Biochemist: The starting design is an 85-residue minibinder against a bacterial protein, probable cold shock protein A.

Target: MVQGTVKWFNAEKGYGFISREGGPDVFVHYSEIEGTGYRGLEEGEQVSFEITEGKKGPQASAVRKH

Starting binder: MTLEKLLSGLISAIKSGYARNAELLIDMAEDAIRLLKKEGRKDLAKNFKKAAKKLRKIAKKGAEESEEFEEVIEELKEAIDEVLN

Co-folded model of the target and the binder:
């Protein structure tokens, strides 16, 4: 589980990037945001997530807002 | 979304290794074109248009591991730099 800060998020397209210590920014798609409420992120929001490795590169999964 | 924030995101995509997703880069480049035209900076938009065209060919061929793809990535970096500097 990794901690990060939302760098930016495009709510119209449903994706963004999360900054973190010790590595490059990580791509996030809205479908990976957990919870029952709003499935979007705000710049500066603190989140925890898992990094999954795929053909397209690393992306955030199981994203939880704090 | 402001042009600066969009370009910051494009830089993040390139540096994160997620750049192997040519379709994402095409989408972001097309957004950059739209925003540059809106700001009256059509001359700068054409560099993104060229890059997007090359990326479409790469995505169609599945050549995201190619030297051609790496060349387009450098072209995108240069185009971004011209807008920001």
């Amino acid at each position: 589980m990794v901690q990060g800060t939302v760098k930016w998020f495009n709510a119209e397209k449903g994706y963004g990037f999360i900054s973190r210590e010790g590595g490059p920014d990580v791509f996030v798609h809205y479908s990976e945001i957990e919870g029952t409420g709003y499935r979007g992120l705000e710049e500066g929001e603190q989140v925890s997530f898992e990094i999954t490795e795929g053909k397209k590169g690393p992306q955030a999964s199981a994203v939880r807002k704090h | 979304m402001t042009l600066e924030k969009l370009l910051s995101g494009l830089i993040s995509a390139i540096k994160s290794g997620y750049a192997r997703n040519a379709e994402l880069l095409i989408d972001m480049a097309e957004d950059a074109i739209r925003l540059l035209k809106k700001e009256g900076r059509k001359d700068l938009a054409k560099n993104f248009k060229k890059a997007a065209k090359k990326l479409r060919k790469i995505a169609k061929k599945g050549a995201e591991e190619s030297e051609e793809f790496e060349e387009v990535i450098e072209e995108l970096k240069e185009a971004i730099d011209e807008v920001l500097n």

How does it sit?

Structural biologist: Two helices and their connecting loop cover an aromatic face of the target's strands. Binder Met1 and Met28 meet target Trp8, binder Ser12 and Ala13 lie against target Phe17, and binder Leu24 rests on target Tyr15 and Phe27. Binder Asp27 and Asp31 form salt bridges with target Lys13. All structures and outcomes here are computed, and none is confirmed by experiment.

Biochemist: Does Met28Gln bind more tightly or more loosely than the start?

Structural biologist: More loosely, by prediction. Methionine, in the second helix, lies against target Trp8, while the glutamine variant has no reliable pose. A polar amide probably suits that aromatic surface poorly. The start remains the working design.

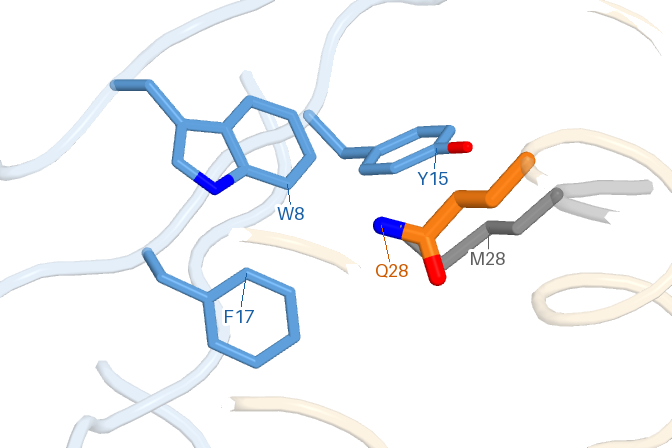
Met28Gln, with the old side chain gray, the new one orange, and target Trp8, Tyr15 and Phe17 blue. Throughout, dashed lines are the polar contacts of just the one model drawn; the text follows the consensus of the predictions, so the two can differ.

Biochemist: Is the target bound less tightly after Lys15Phe?

Structural biologist: No, predicted binding is about equal. Either side chain on the first helix only grazes target Pro24, so little seems gained or lost. Lysine stays.

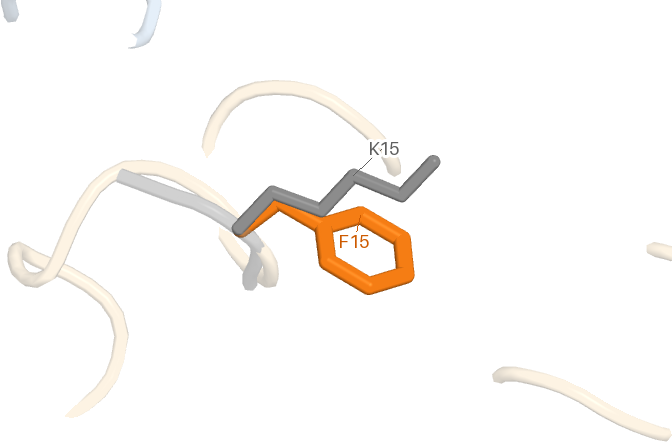
Lys15Phe, with no target residue near enough to draw.

Biochemist: Is binding preserved in Met1Asn/Asn21Val/Leu24Trp?

Structural biologist: No, it is predicted to fall. Binder Met1 ordinarily contacts target Trp8 and Asn10, binder Asn21 meets target Lys56, and binder Leu24 covers target Tyr15 and Phe27. The variant cannot be placed with confidence, and no single substitution can be blamed.

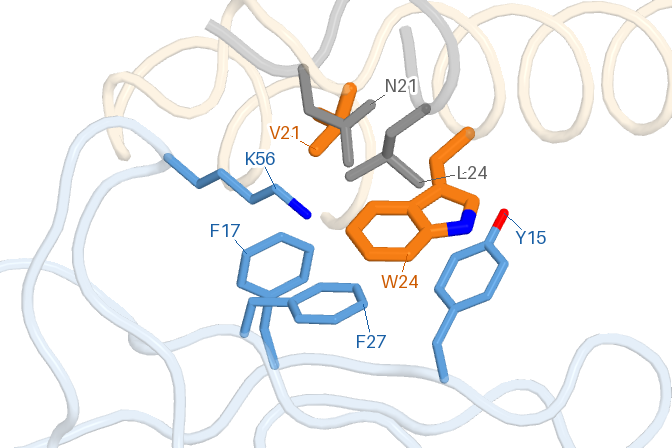
Leu24Trp and Asn21Val with target Tyr15, Phe17, Phe27 and Lys56.

Biochemist: Is Asp27Arg beneficial, detrimental or neutral?

Structural biologist: Detrimental, as modelled. This second-helix aspartate pairs with target Lys13 and hydrogen-bonds to target Tyr15. Arginine yields no dependable pose, plausibly because it brings positive charge beside the lysine.

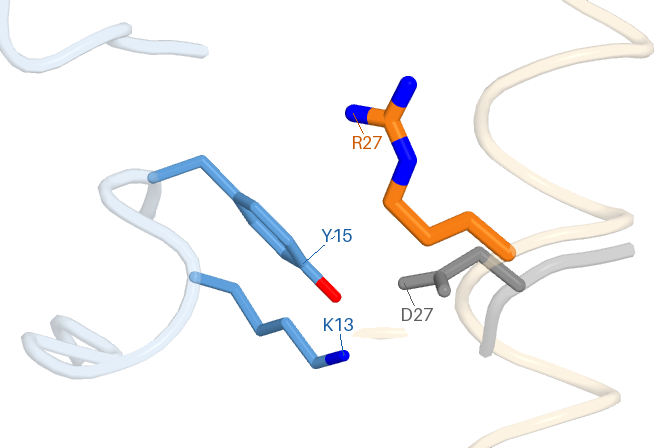
Asp27Arg with target Lys13 and Tyr15.

Biochemist: What do you anticipate for Ser8Trp/Met28Trp/Asp31Glu?

Structural biologist: A decline in predicted binding. Beforehand, binder Ser8 skims target Lys7 and Trp8, binder Met28 leans on that tryptophan, and binder Asp31 pairs with target Lys13. Afterwards the placement is uncertain. Added bulk may be responsible, but this variant cannot show where.

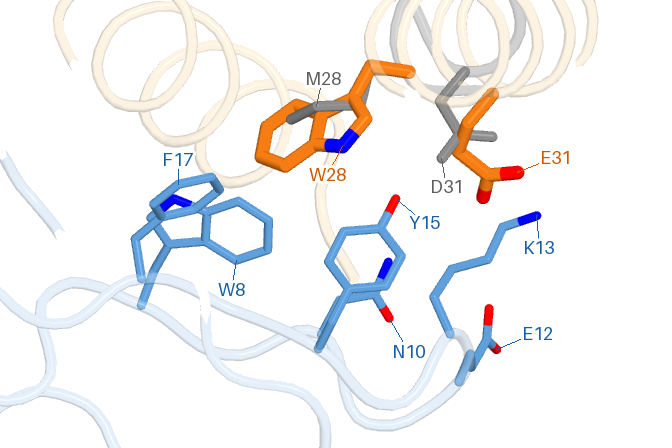
Met28Trp and Asp31Glu with target residues including Trp8, Lys13, Tyr15 and Phe17.

Biochemist: How does Ser8Trp alone affect the bound state?

Structural biologist: Its computed stability is essentially unaltered. The new ring on the first helix only brushes target Trp8, which suggests the preceding decline involves the other substitutions. Serine stays.

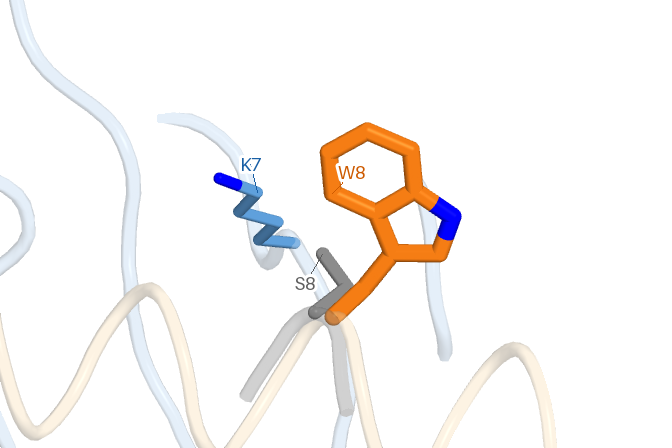
Ser8Trp beside target Lys7.

Biochemist: Does Ser16Gly tighten or loosen binding?

Structural biologist: Neither, in the prediction. This loop serine lightly touches target Phe17, Pro24, Asp25 and Pro58, and glycine keeps all but the first. The hydroxyl seems to add little here, and the working design is unchanged.

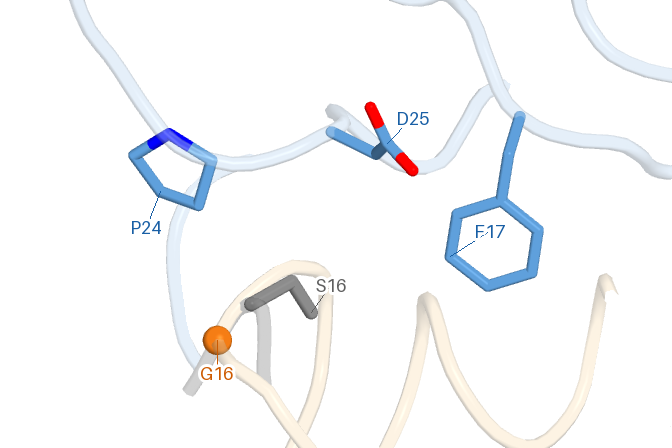
Ser16Gly with target Phe17, Pro24 and Asp25.

Biochemist: Does Met28Leu weaken the hold on the target?

Structural biologist: No, the expected hold is about the same. Leucine settles against target Tyr15 instead of Trp8, apparently trading one hydrophobic contact for another. Methionine is retained.

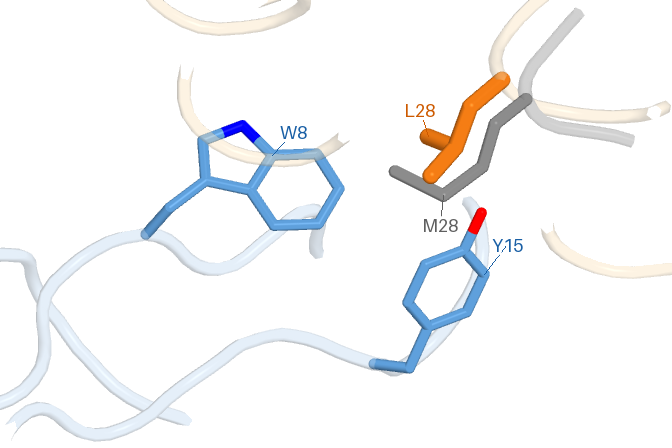
Met28Leu with target Trp8 and Tyr15.

Biochemist: Does binding survive Leu6Gln/Tyr18His/Asn21Asp?

Structural biologist: It is predicted to survive and improve. In the binder's loop, His18 keeps tyrosine's contacts with target Phe27, Lys56 and Gly57, and adds hydrogen bonds to the target backbone at Gly57 and Pro58. Binder Asp21 adds a salt bridge to asparagine's packing against target Lys56. Binder Gln6 grazes target Trp8 and Asn10, where leucine has no steady contact.

Elsewhere, binder Ser16 settles against target Asp25, while binder Ser12 loses hydrogen bonds to target Lys7 and Asp25. The new polar loop contacts may explain the gain, though no substitution is isolated. All three enter the working design.

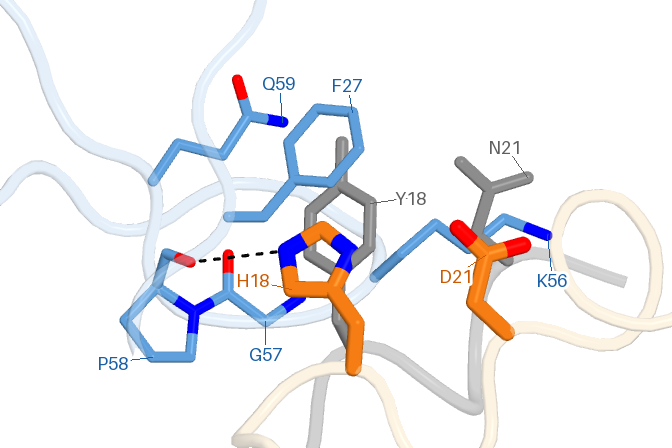
Tyr18His and Asn21Asp with target Phe27, Lys56, Gly57, Pro58 and Gln59.

Biochemist: Which label fits Ala13Met: beneficial, detrimental or neutral?

Structural biologist: Detrimental, by computation. Both side chains reach target Phe17 from the first helix. With methionine, binder Ser12 regains its hydrogen bond to target Asp25, but binder His18 loses its bond to target Gly57. The extra bulk may shift how the binder sits.

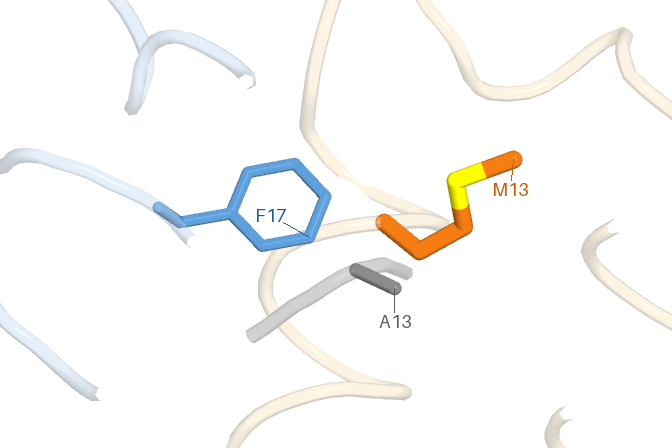
Ala13Met beside target Phe17.

Biochemist: What would you expect from Gly17Ser?

Structural biologist: A large improvement in predicted binding. Glycine in this loop makes only glancing contacts. Serine forms a backbone-to-backbone hydrogen bond with target Asp25, bonds to the target backbone at Phe27 and Pro58, and nestles against that proline. A small hydroxyl-bearing residue seems able to fasten the loop across neighbouring target segments. It joins the working design.

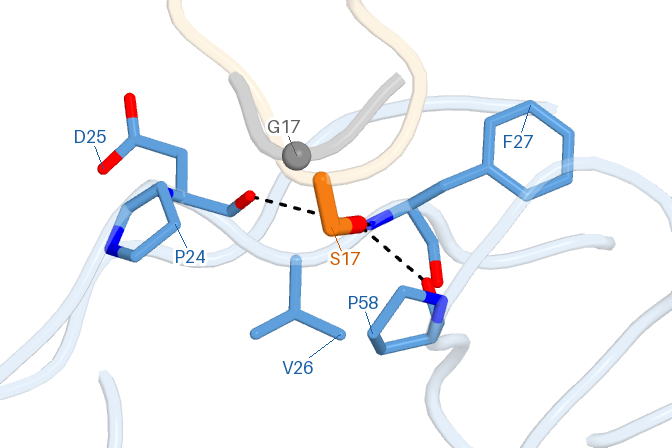
Gly17Ser with target Pro24, Asp25, Val26, Phe27 and Pro58.

Biochemist: What does His18Leu do to the bound state?

Structural biologist: The modelled complex is destabilised. Leucine still contacts target Phe27, Lys56 and Gly57, and adds Gln59, but its side chain cannot make histidine's hydrogen bonds. Binder Leu24 also loses contact with target Phe17. Packing alone appears a poor replacement, so histidine stays.

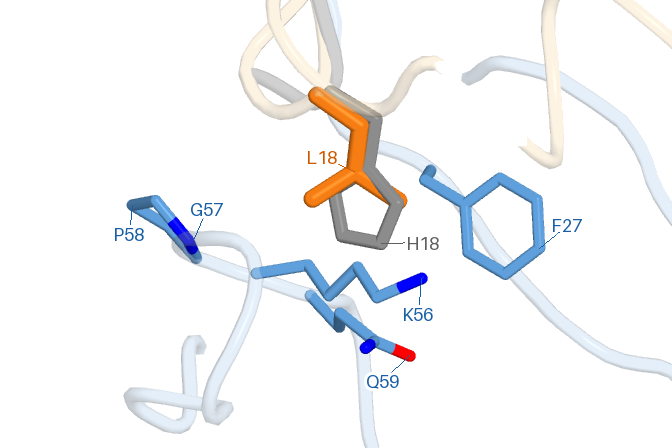
His18Leu with target Phe27, Lys56, Gly57, Pro58 and Gln59.

Biochemist: Is Met28Trp alone tighter or looser than the working design?

Structural biologist: Far looser, by prediction. Methionine now fits among target Trp8, Tyr15 and Phe17, whereas tryptophan leaves no credible pose. Given the glutamine and leucine results, this site seems to favor a hydrophobic side chain of moderate size.

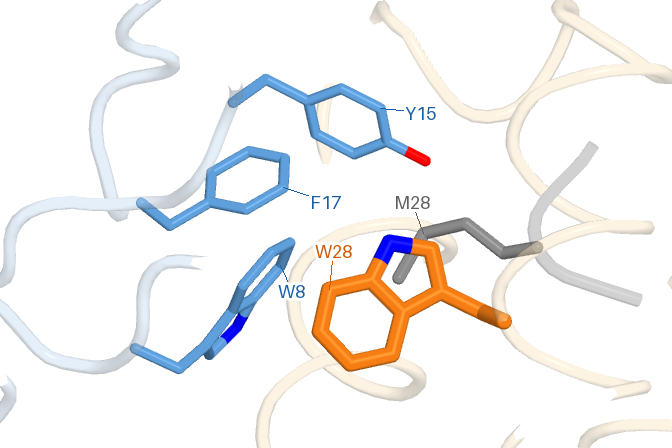
Met28Trp with target Trp8, Tyr15 and Phe17.

Biochemist: Is the target held less tightly after Ser16Asn?

Structural biologist: Yes, much less tightly, as computed. Serine now rests against target Phe17 and Asp25, and the asparagine variant cannot be reliably positioned. Since glycine is tolerated in the starting design, the trouble may be limited room.

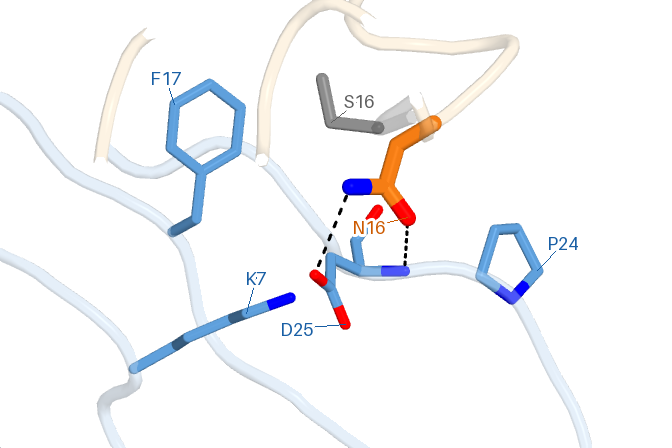
Ser16Asn with target Lys7, Phe17, Pro24 and Asp25.

Biochemist: Is binding preserved with Ala13Gly?

Structural biologist: Preserved and improved, the prediction says. Alanine presses on target Phe17, while glycine scarcely reaches it, so added contact does not explain the gain. Together with the methionine result, it suggests that less bulk lets the helix sit more comfortably. Glycine is carried forward.

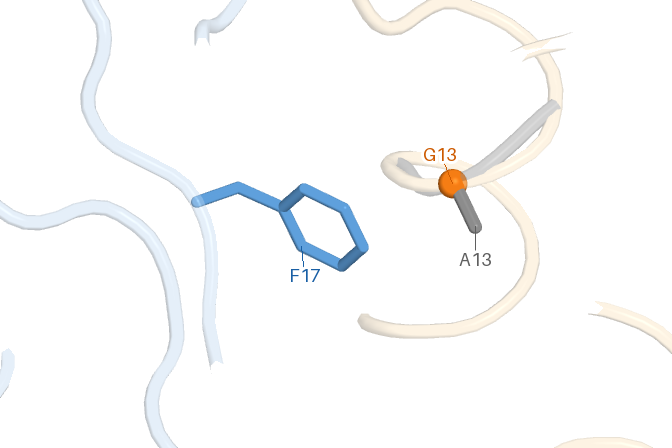
Ala13Gly beside target Phe17.

Biochemist: Would you call Glu65Asp beneficial, detrimental or neutral?

Structural biologist: Neutral, as modelled. Neither acid makes steady target contact from this loop, and glutamate stays.

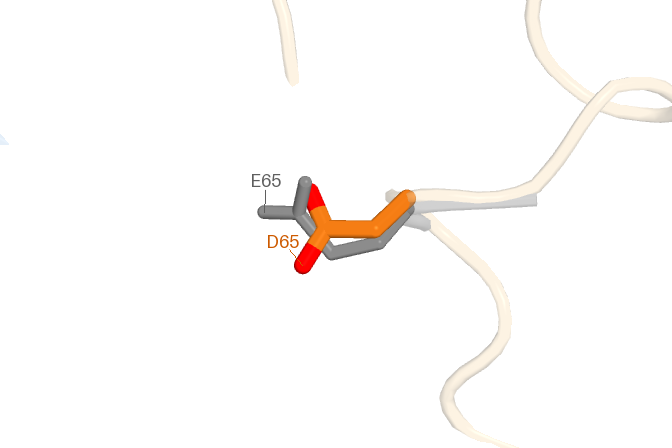
Glu65Asp, with no target residue near enough to draw.

Biochemist: What outcome do you anticipate for Gln6Tyr/Ser12Tyr/Gly13Val?

Structural biologist: A steep decline in predicted binding. On the binder's first helix, Ser12 rests on target Phe17, binder Gly13 skims that ring, and binder Gln6 grazes target Trp8 and Asn10. Enlarging all three leaves no trustworthy pose. Crowding near the phenylalanine is plausible, but their effects cannot be separated.

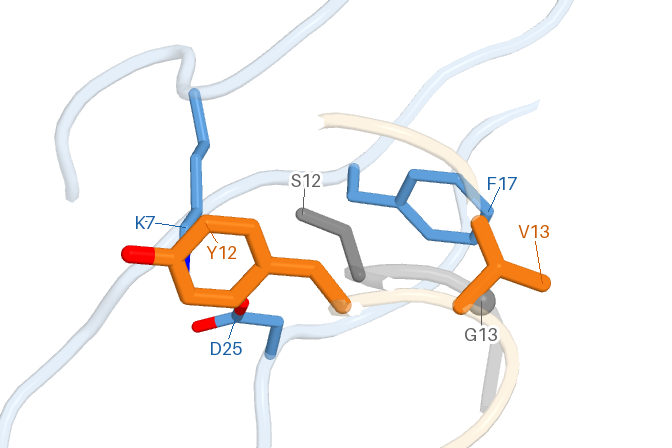
Ser12Tyr and Gly13Val laid onto the earlier design's pose, with target Lys7, Phe17 and Asp25.

Biochemist: How does Lys15Phe affect the bound state in the current working design?

Structural biologist: It is predicted to be strongly destabilised. Lysine only brushes target Pro24 and Asp25, yet the phenylalanine variant has no convincing placement. The contacts do not explain this. A substitution that is neutral in one background can be costly in another.

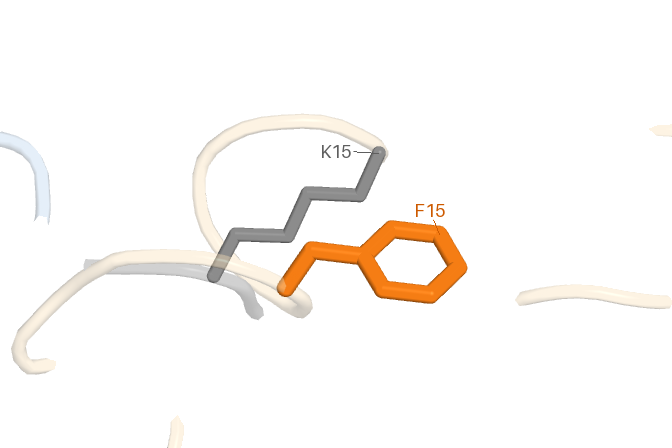
Lys15Phe laid onto the earlier design's pose, with no target residue near enough to draw.

Biochemist: Does Leu24Asp bind more tightly or more loosely?

Structural biologist: Far more loosely, by prediction. Leucine reaches from the second helix to target Tyr15, Phe17 and Phe27, and with aspartate no reliable pose emerges. Burying a charge against those rings, while giving up hydrophobic packing, is probably costly.

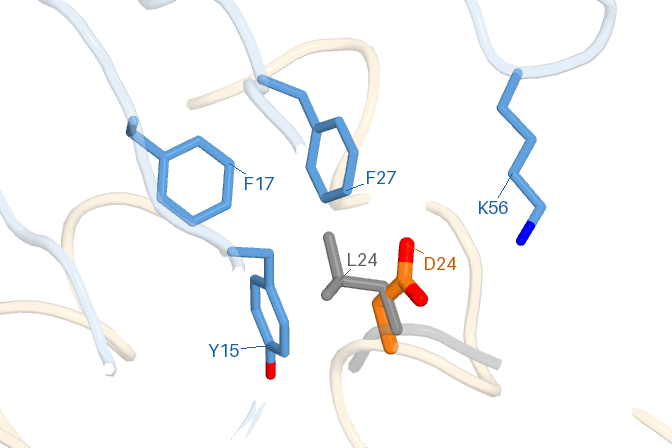
Leu24Asp with target Tyr15, Phe17, Phe27 and Lys56.

Biochemist: Which design is best overall?

Structural biologist: The one carrying Leu6Gln/Ala13Gly/Gly17Ser/Tyr18His/Asn21Asp. Its interface is confidently modelled, and its predicted binding is far better than that of the start.

Final binder: MTLEKQLSGLISGIKSSHARDAELLIDMAEDAIRLLKKEGRKDLAKNFKKAAKKLRKIAKKGAEESEEFEEVIEELKEAIDEVLN

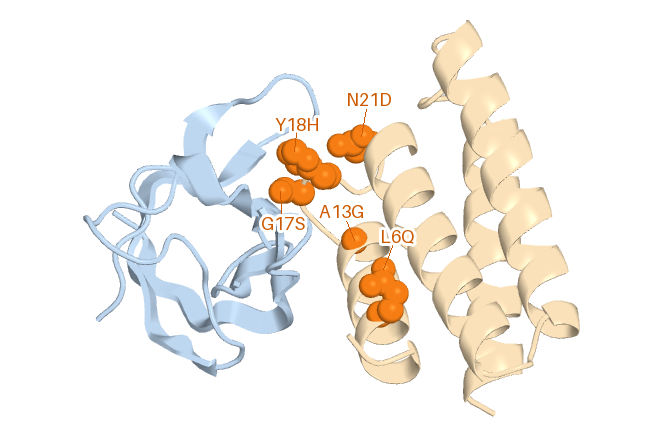
The whole final complex, with the target pale blue, the binder pale orange, and side chains that differ from the start as orange spheres.

Biochemist: What does this target want from a binder?

Structural biologist: The predictions favor moderately sized hydrophobic side chains over target Trp8, Tyr15, Phe17 and Phe27. Binder Leu24 and Met28 supply them, with leucine also tolerated at 28 in the starting design. Near target Phe17 they favor small binder residues, namely glycine at 13 and serine at 16.

In the binder's loop, they favor hydrogen bonds to the target backbone from Ser17 and His18. Around that core, acids meet the target's lysines: binder Asp27 and Asp31 pair with target Lys13, and binder Asp21 with target Lys56, though only position 27 is examined alone.

They disfavor polar or charged residues in the hydrophobic patch, tryptophan at binder position 28, added bulk at 13 or 16, a purely hydrophobic side chain at 18, and positive charge at 27. Phenylalanine at 15 is also disfavored in the improved interface, so even a lightly contacting position needs rechecking once its neighbours change.